Q: Which surface of the target does this antibody Fv cover?

A: The target is a bacterial HTH arsR-type domain-containing protein. The Fv covers a glutamine-containing loop, the helices on either side and nearby strands. Every structure and binding outcome here is computed, not measured.

Q: These are the starting sequences, numbered sequentially along each chain rather than by an antibody scheme.

Target: MQTPSTVSNLIAAGFHALSDPLRINILELLRQQELCVCDLCDALSVSQSKLSFHLKTLKDARLVNSRQEGRWIYYGLNIPQFSVLEQYLADYRQHSLISPVRSCCD

Binder: VH: EVQLVQSGAEVKKPGASVKVSCKASGYTLSRHIMHWVRQAPGQGLEWIGGIGHGYFPTKYRRKFQGRVTMTADTSTSTVYMELSSLRSEDTAVYYCTRFGIIKSSDNGDYWGQGTLVTVSS VL: DVQVTQSPSSLSASVGDRVTITCRSSQSVQLIENLDALSWYLHKPGKAPQLLIYGASNRASGVPDRFSGSGSGTDFTLTISSLQPEDFATYYCLQNRYPPFTFGQGTKVEIK

Co-folded model of the target and the binder:
Amino acid sequence: MQTPSTVSNLIAAGFHALSDPLRINILELLRQQELCVCDLCDALSVSQSKLSFHLKTLKDARLVNSRQEGRWIYYGLNIPQFSVLEQYLADYRQHSLISPVRSCCD
Amino acid sequence: EVQLVQSGAEVKKPGASVKVSCKASGYTLSRHIMHWVRQAPGQGLEWIGGIGHGYFPTKYRRKFQGRVTMTADTSTSTVYMELSSLRSEDTAVYYCTRFGIIKSSDNGDYWGQGTLVTVSS
Amino acid sequence: DVQVTQSPSSLSASVGDRVTITCRSSQSVQLIENLDALSWYLHKPGKAPQLLIYGASNRASGVPDRFSGSGSGTDFTLTISSLQPEDFATYYCLQNRYPPFTFGQGTKVEIK
Repeated sequence: MQTPSTVSNLIAAGFHALSDPLRINILELLRQQELCVCDLCDALSVSQSKLSFHLKTLKDARLVNSRQEGRWIYYGLNIPQFSVLEQYLADYRQHSLISPVRSCCD
Repeated sequence: EVQLVQSGAEVKKPGASVKVSCKASGYTLSRHIMHWVRQAPGQGLEWIGGIGHGYFPTKYRRKFQGRVTMTADTSTSTVYMELSSLRSEDTAVYYCTRFGIIKSSDNGDYWGQGTLVTVSS
Repeated sequence: DVQVTQSPSSLSASVGDRVTITCRSSQSVQLIENLDALSWYLHKPGKAPQLLIYGASNRASGVPDRFSGSGSGTDFTLTISSLQPEDFATYYCLQNRYPPFTFGQGTKVEIK
């Protein structure tokens, strides 16, 4: 059973990774295709070293995966992790239907 | 060389189903979403949907939801579009296509040759 | 859904004419700074559509330089600087930022 702190760390890493405009632009470019580092560098006009740092942040948050095809390494979205973050927010939206304080704290 | 080769023309009756194939050669299906676009006689181009691979979701235009199914067979590099409960307004040329938003080292736009589907009594 | 409106629906022109076609989307189709997900296609009967312009302003490989695209956000223009005989066709813009991806209704360019 995962502890609450482990789930909180994964959720926090996800939203941290999403909080940077360059990382958002990386994700936008990956919406319909897998891209190598060279393609991303060209589209974003950034160095490979700067891009590699941001790709690591996204990969550690499990928002992207990498895979080798031939001699190239391609990055693509990890959609299941986006669903995890989405569901987390959706659970908050439904919170107002429950009033446990009234039943718990007499 | 990238080629998209589609199955041949079909004639169907209203209420039937059609399954159009699109065989890709010269690239790997897993890196791109394959889209389907149609053109009915006297009409413009209409996006039907796109099939993703791996974790990319398959998406359909709302008017086709429930009637269209897109599948892929990676062992044969073939994508399929099946449209059910056919109506006369489904008469059209159906294209498979690969879009790109940016220039990539191995990408261009590619379109299949088109498959005419005729729905008549 | 993003609506894409093309203008004009048709036009008649002579070889050598300058032709301008406009495309307006109901919301911005910008993907990232300096890249809009707006393409222009040429389509002739019996043939598959041919990409002319991607990213609003980038000419596709092998496309003659008489074709140019401009605009950003919601307003886009395709220009043919000097119409050639092979350019008589129907032209479509496509937004591919937001599913459902939507084409303009088309502009038929006919010989005068």

How do we follow the changes?

A: Each step is compared with the template, the best design so far. Substitutions are always in the antibody, and numbered residues without a chain label belong to the target.

Q: Heavy-chain I33A and light-chain F101W replace two side chains resting on Gln32. Is predicted binding up, down or flat?

A: Flat, so the template stays. Tryptophan still meets Gln32, while alanine only grazes it. Heavy-chain Ile101 now leans on that glutamine, perhaps compensating.

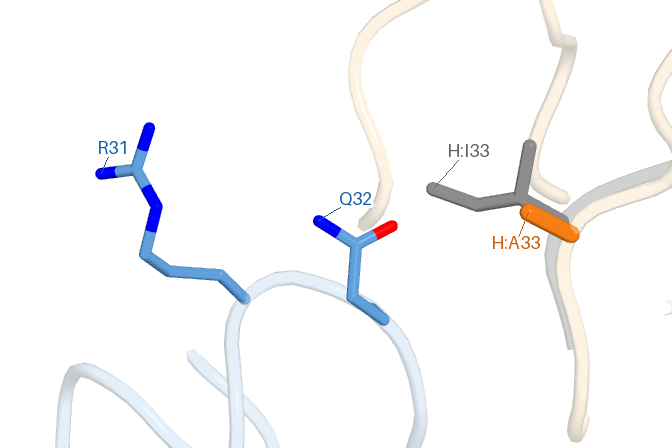
Heavy-chain I33A beside target Arg31 and Gln32, with the old side chain gray, the new one orange and target residues blue. Here and below, any dashes link polar atoms that lie close in one sampled model; only those that persist from model to model count as bonds in the text.

Q: Heavy-chain Y55H and S105R replace a tyrosine against Ile79 and a serine brushing Asp39. Would I regret ordering them?

A: No, predicted binding improves, and both enter the template. Histidine hydrogen-bonds to Glu34 and touches Leu77, while arginine lies against Trp72. A hydrogen-bond donor and a long cationic side chain plausibly suit this acidic, aromatic surface, though their contributions can't be separated.

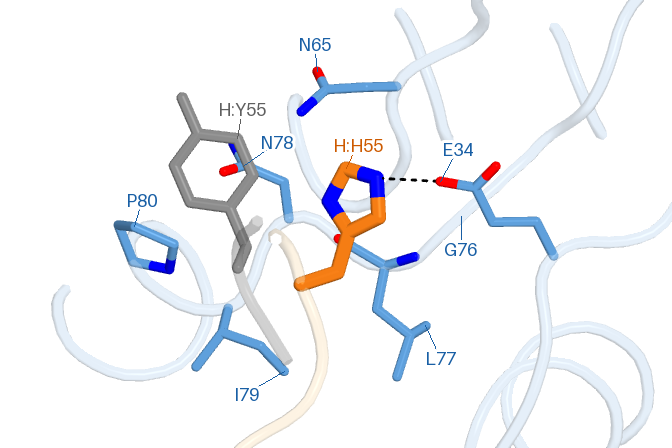
Heavy-chain Y55H near target Glu34, Leu77 and Ile79.

Q: Heavy-chain H55G and F56T remove that histidine and a phenylalanine spanning Arg31, Gln32 and Gln33. Does the grip weaken or strengthen?

A: Neither, in the prediction, so they aren't kept. Both positions lose steady contact, but heavy-chain Arg105 gains contact with Cys38 and a backbone hydrogen bond to Asp39, which may offset the loss.

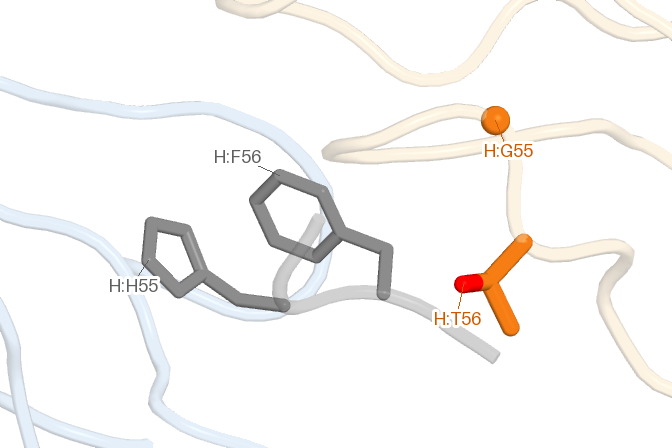
Heavy-chain F56T and H55G, with the old binder laid onto the new pose.

Q: Heavy-chain I102S and N107S replace an isoleucine on Leu35 and an asparagine skimming Gln33 and Leu35. Is binding unchanged?

A: No, predicted binding falls sharply, and the template stands. The complex can't be placed reliably, so new contacts are unknown. Losing a hydrophobic partner for Leu35 is a plausible cause, but both substitutions could matter.

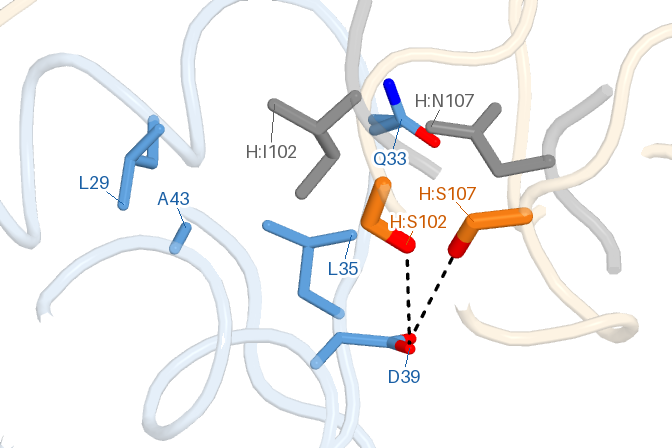
Heavy-chain I102S and N107S with target Leu29, Gln33, Leu35 and Asp39.

Q: Light-chain E33P changes a glutamate with no lasting target contact. Should I prioritize it?

A: Yes, predicted binding rises, and it joins the template. Proline only brushes Asn25, too little to explain the gain. It may stiffen the loop or remove an unhelpful charge.

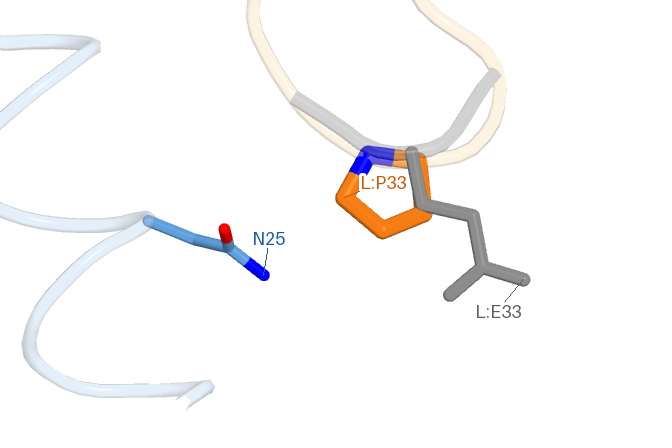
Light-chain E33P beside target Asn25.

Q: Light-chain A37L and Y98D also change residues without steady contacts. Is this variant a weaker or stronger partner?

A: Stronger, the predictions suggest, and both carry forward. Leucine grazes Gln32, and aspartate forms a salt bridge with Arg31. That acid may ease repulsion between target Arg31 and light-chain Arg97, though neither substitution is tested alone.

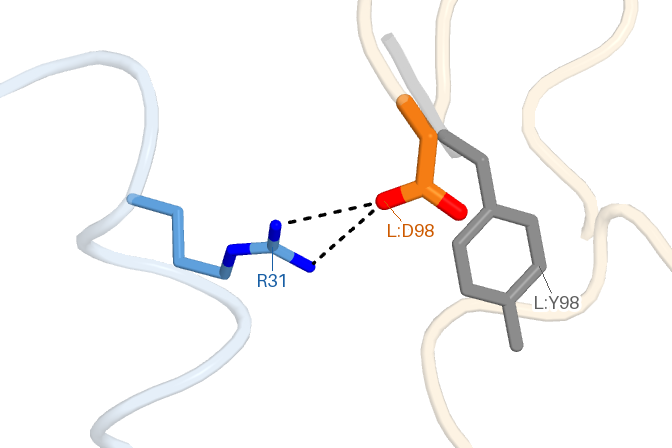
Light-chain Y98D beside target Arg31.

Q: Heavy-chain I33S and R105P replace the isoleucine on Gln32 and the arginine now covering Cys36, Cys38, Asp39 and Trp72. Up, down or flat?

A: Predicted binding is down, so both are dropped. Serine loses Gln32, and proline keeps just a light touch on Asp39. Proline lacks arginine's reach and a backbone NH, which could explain part of the decline.

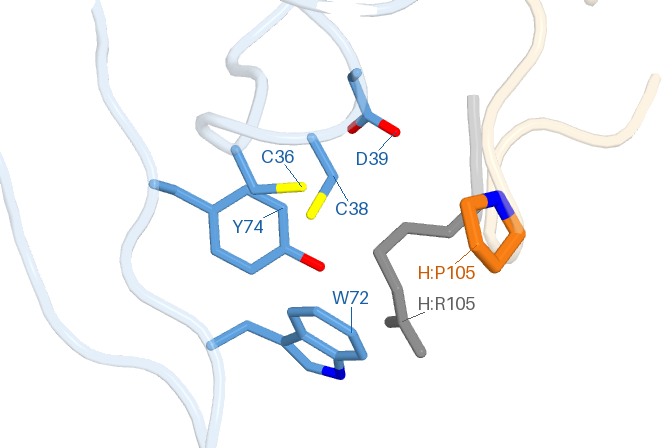
Heavy-chain R105P with target Cys36, Cys38, Asp39 and Trp72.

Q: Heavy-chain I102P changes only the isoleucine on Leu35. Would I regret ordering it?

A: Probably, since predicted binding gets far worse. The template keeps isoleucine. Proline makes no stable contact, and the first heavy-chain binding loop loses hydrogen bonds to Glu34, Glu69 and Tyr74. The isoleucine may help seat the wider interface, or proline may distort its loop.

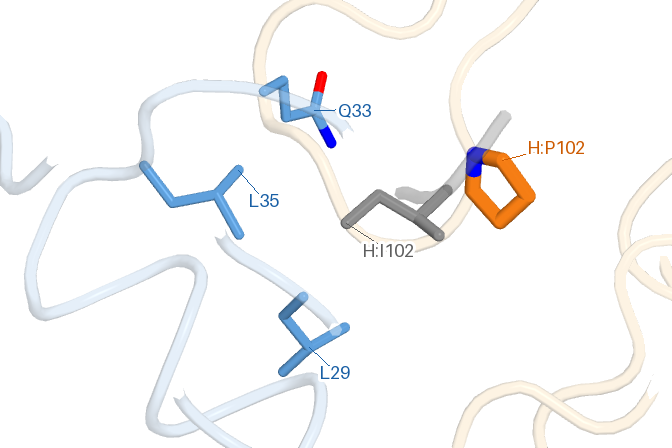
Heavy-chain I102P near target Leu29, Gln33 and Leu35.

Q: Heavy-chain R105Y and light-chain P33S replace the arginine over the Cys36 and Trp72 patch and the proline by Asn25. What happens to the grip?

A: It is predicted to weaken, so neither stays. Tyrosine retains Cys38 and the backbone bond to Asp39 but loses Cys36 and Trp72, and serine has no steady contact. Reduced coverage, a looser light-chain loop or both may be responsible.

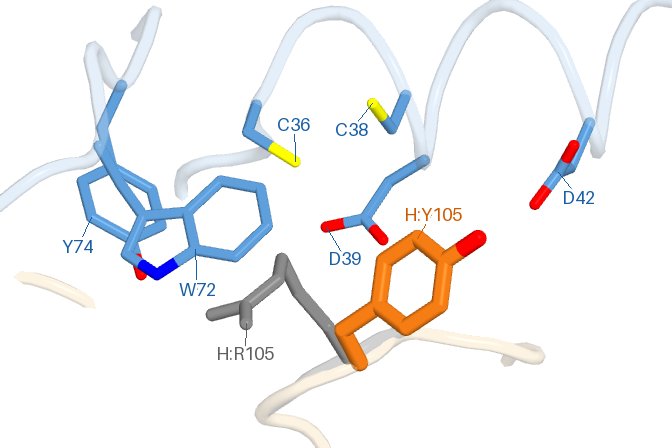
Heavy-chain R105Y with target Cys36, Cys38, Asp39 and Trp72.

Q: Heavy-chain S30Q and I101L replace a serine grazing Glu34 and Arg67 and an isoleucine on Gln32. Do they leave binding unchanged?

A: Essentially yes, as modelled, and the template holds. Glutamine reaches Arg67 without evident benefit, while leucine seems to do isoleucine's job against Gln32.

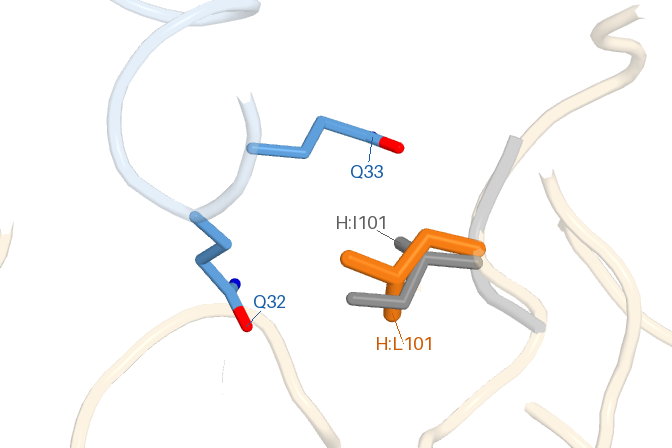
Heavy-chain I101L beside target Gln32 and Gln33.

Q: Light-chain I32V and F101S shrink an isoleucine against Asn25, Glu28 and Leu29 and a phenylalanine just reaching Gln32. Should I prioritize them?

A: No, predicted binding falls, so they are set aside. Valine trades Glu28 for Leu44, and serine loses contact. Heavy-chain Ile102 also leaves Leu35, and light-chain Asn96 loses its backbone bond to Gln32, suggesting a less favorable seating.

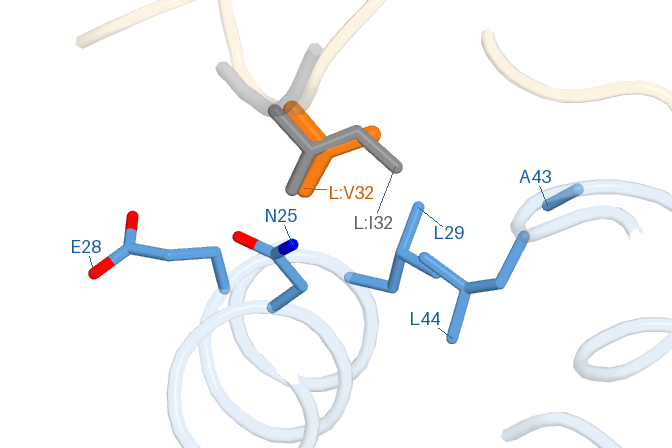
Light-chain I32V with target Asn25, Glu28, Leu29 and Leu44.

Q: Heavy-chain I33T and D106I replace the isoleucine on Gln32 and an aspartate with no consistent contact. A weaker or stronger partner?

A: Weaker, by prediction, and neither is adopted. The new isoleucine meets Trp72 and Tyr74, but threonine loses Gln32, and heavy-chain Arg31 loses its backbone bond to Glu34. The losses apparently outweigh the added packing.

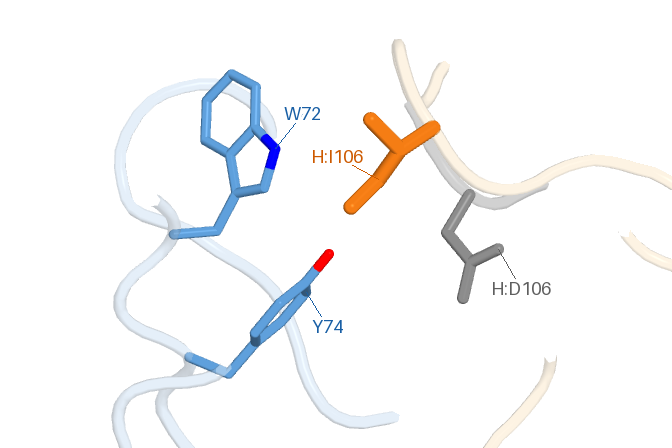
Heavy-chain D106I beside target Trp72 and Tyr74.

Q: Heavy-chain S104T alters a serine lying against Asp39. Up, down or flat?

A: Predicted binding is flat, so serine stays. Threonine also rests on Asp39, and its extra methyl group seems merely tolerated.

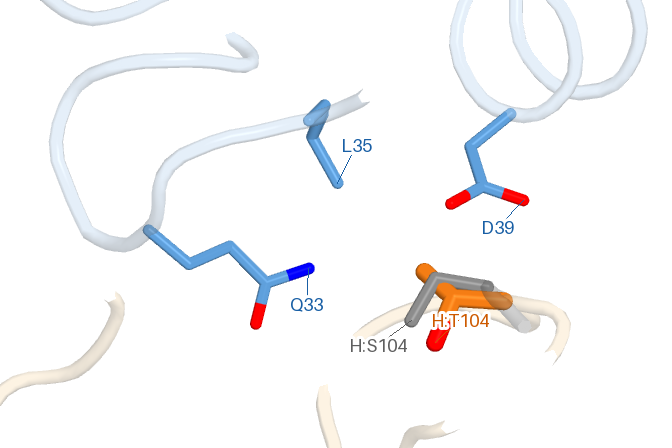
Heavy-chain S104T near target Gln33, Leu35 and Asp39.

Q: Heavy-chain R31F and I33L replace an arginine bonded to Glu34, Glu69 and Tyr74, and the isoleucine on Gln32. Would I regret these?

A: Not really, as predicted binding is about level, though the template remains. Phenylalanine contacts Glu34 and Arg67, and leucine keeps Gln32. Losing the Glu69 salt bridge may be balanced by removing a positive charge beside Arg67.

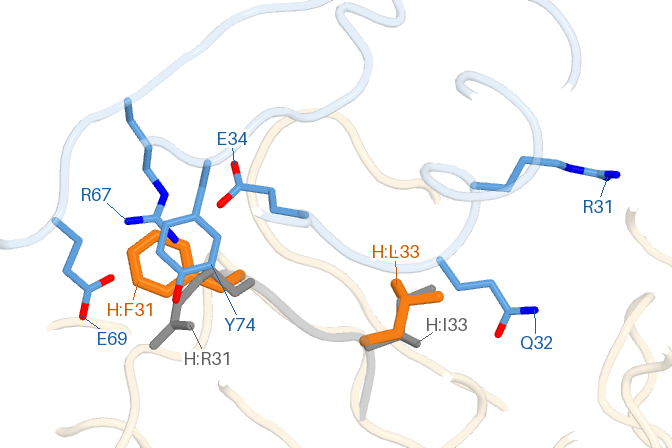
Heavy-chain R31F and I33L with target Gln32, Glu34, Arg67 and Glu69.

Q: Heavy-chain F56R and I102P replace the phenylalanine along Arg31 to Glu34 and the isoleucine on Leu35. Do they weaken or strengthen the grip?

A: They greatly weaken the predicted grip and are discarded. Arginine hydrogen-bonds to the backbone of Leu30 and Arg31 and touches Gln33, but proline again loses Leu35. Since that proline is so costly alone, it probably dominates here.

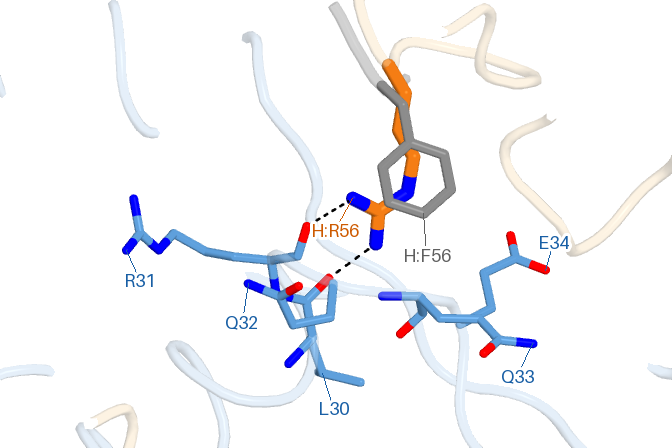
Heavy-chain F56R with target Leu30, Arg31 and Gln33.

Q: Heavy-chain R31H changes only the arginine that pairs with Glu69 and sits close to Arg67. Is binding unchanged?

A: Yes, roughly, in the prediction, so the template is retained. Histidine rests on Arg67 and hydrogen-bonds to it. Relief of repulsion may again make up for the lost bonds.

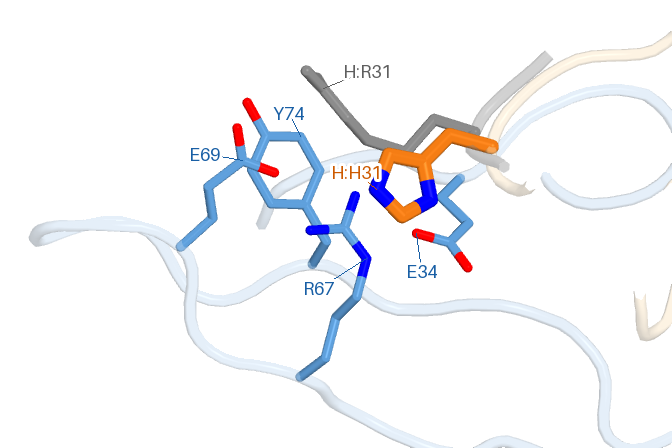
Heavy-chain R31H with target Glu34, Arg67, Glu69 and Tyr74.

Q: Which design comes out best?

A: The one with heavy-chain Y55H and S105R and light-chain E33P, A37L and Y98D. Its predicted binding is far better than the start's, with moderate confidence in the modelled interface.

Its sequence: VH: EVQLVQSGAEVKKPGASVKVSCKASGYTLSRHIMHWVRQAPGQGLEWIGGIGHGHFPTKYRRKFQGRVTMTADTSTSTVYMELSSLRSEDTAVYYCTRFGIIKSRDNGDYWGQGTLVTVSS VL: DVQVTQSPSSLSASVGDRVTITCRSSQSVQLIPNLDLLSWYLHKPGKAPQLLIYGASNRASGVPDRFSGSGSGTDFTLTISSLQPEDFATYYCLQNRDPPFTFGQGTKVEIK

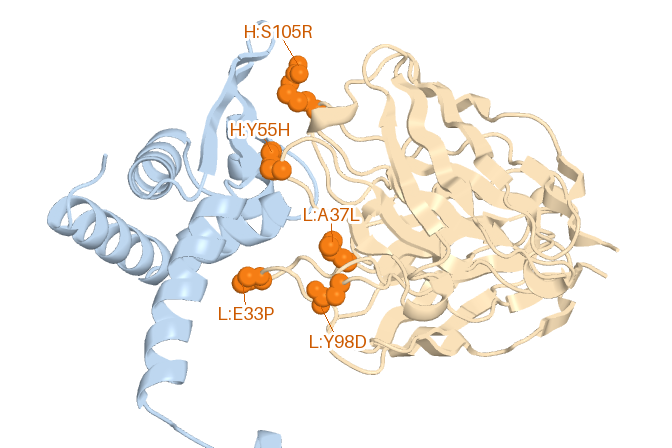
The whole final complex, with the target pale blue, the binder pale orange and side chains that differ from the start as orange spheres.

Q: So what does this target want from a binder?

A: The predictions favor hydrophobic cover for its leucines, above all heavy-chain Ile102 on Leu35, with light-chain Leu31 and Ile32 on Leu29. Around Gln32, they favor aliphatic side chains at heavy-chain positions 33 and 101, alongside the backbone bond from light-chain Asn96. They also favor proline at light-chain position 33 and, on evidence from paired substitutions, heavy-chain Arg105 over Asp39 and Trp72 and light-chain Asp98 opposite Arg31.

Heavy-chain positions 30, 31, 55, 56 and 104 appear more forgiving. The predictions argue most strongly against proline at heavy-chain position 102. Less certainly, because other changes accompany them, they disfavor serine there, small polar residues at heavy-chain position 33, replacing heavy-chain Arg105, and shrinking light-chain Ile32 and Phe101 together.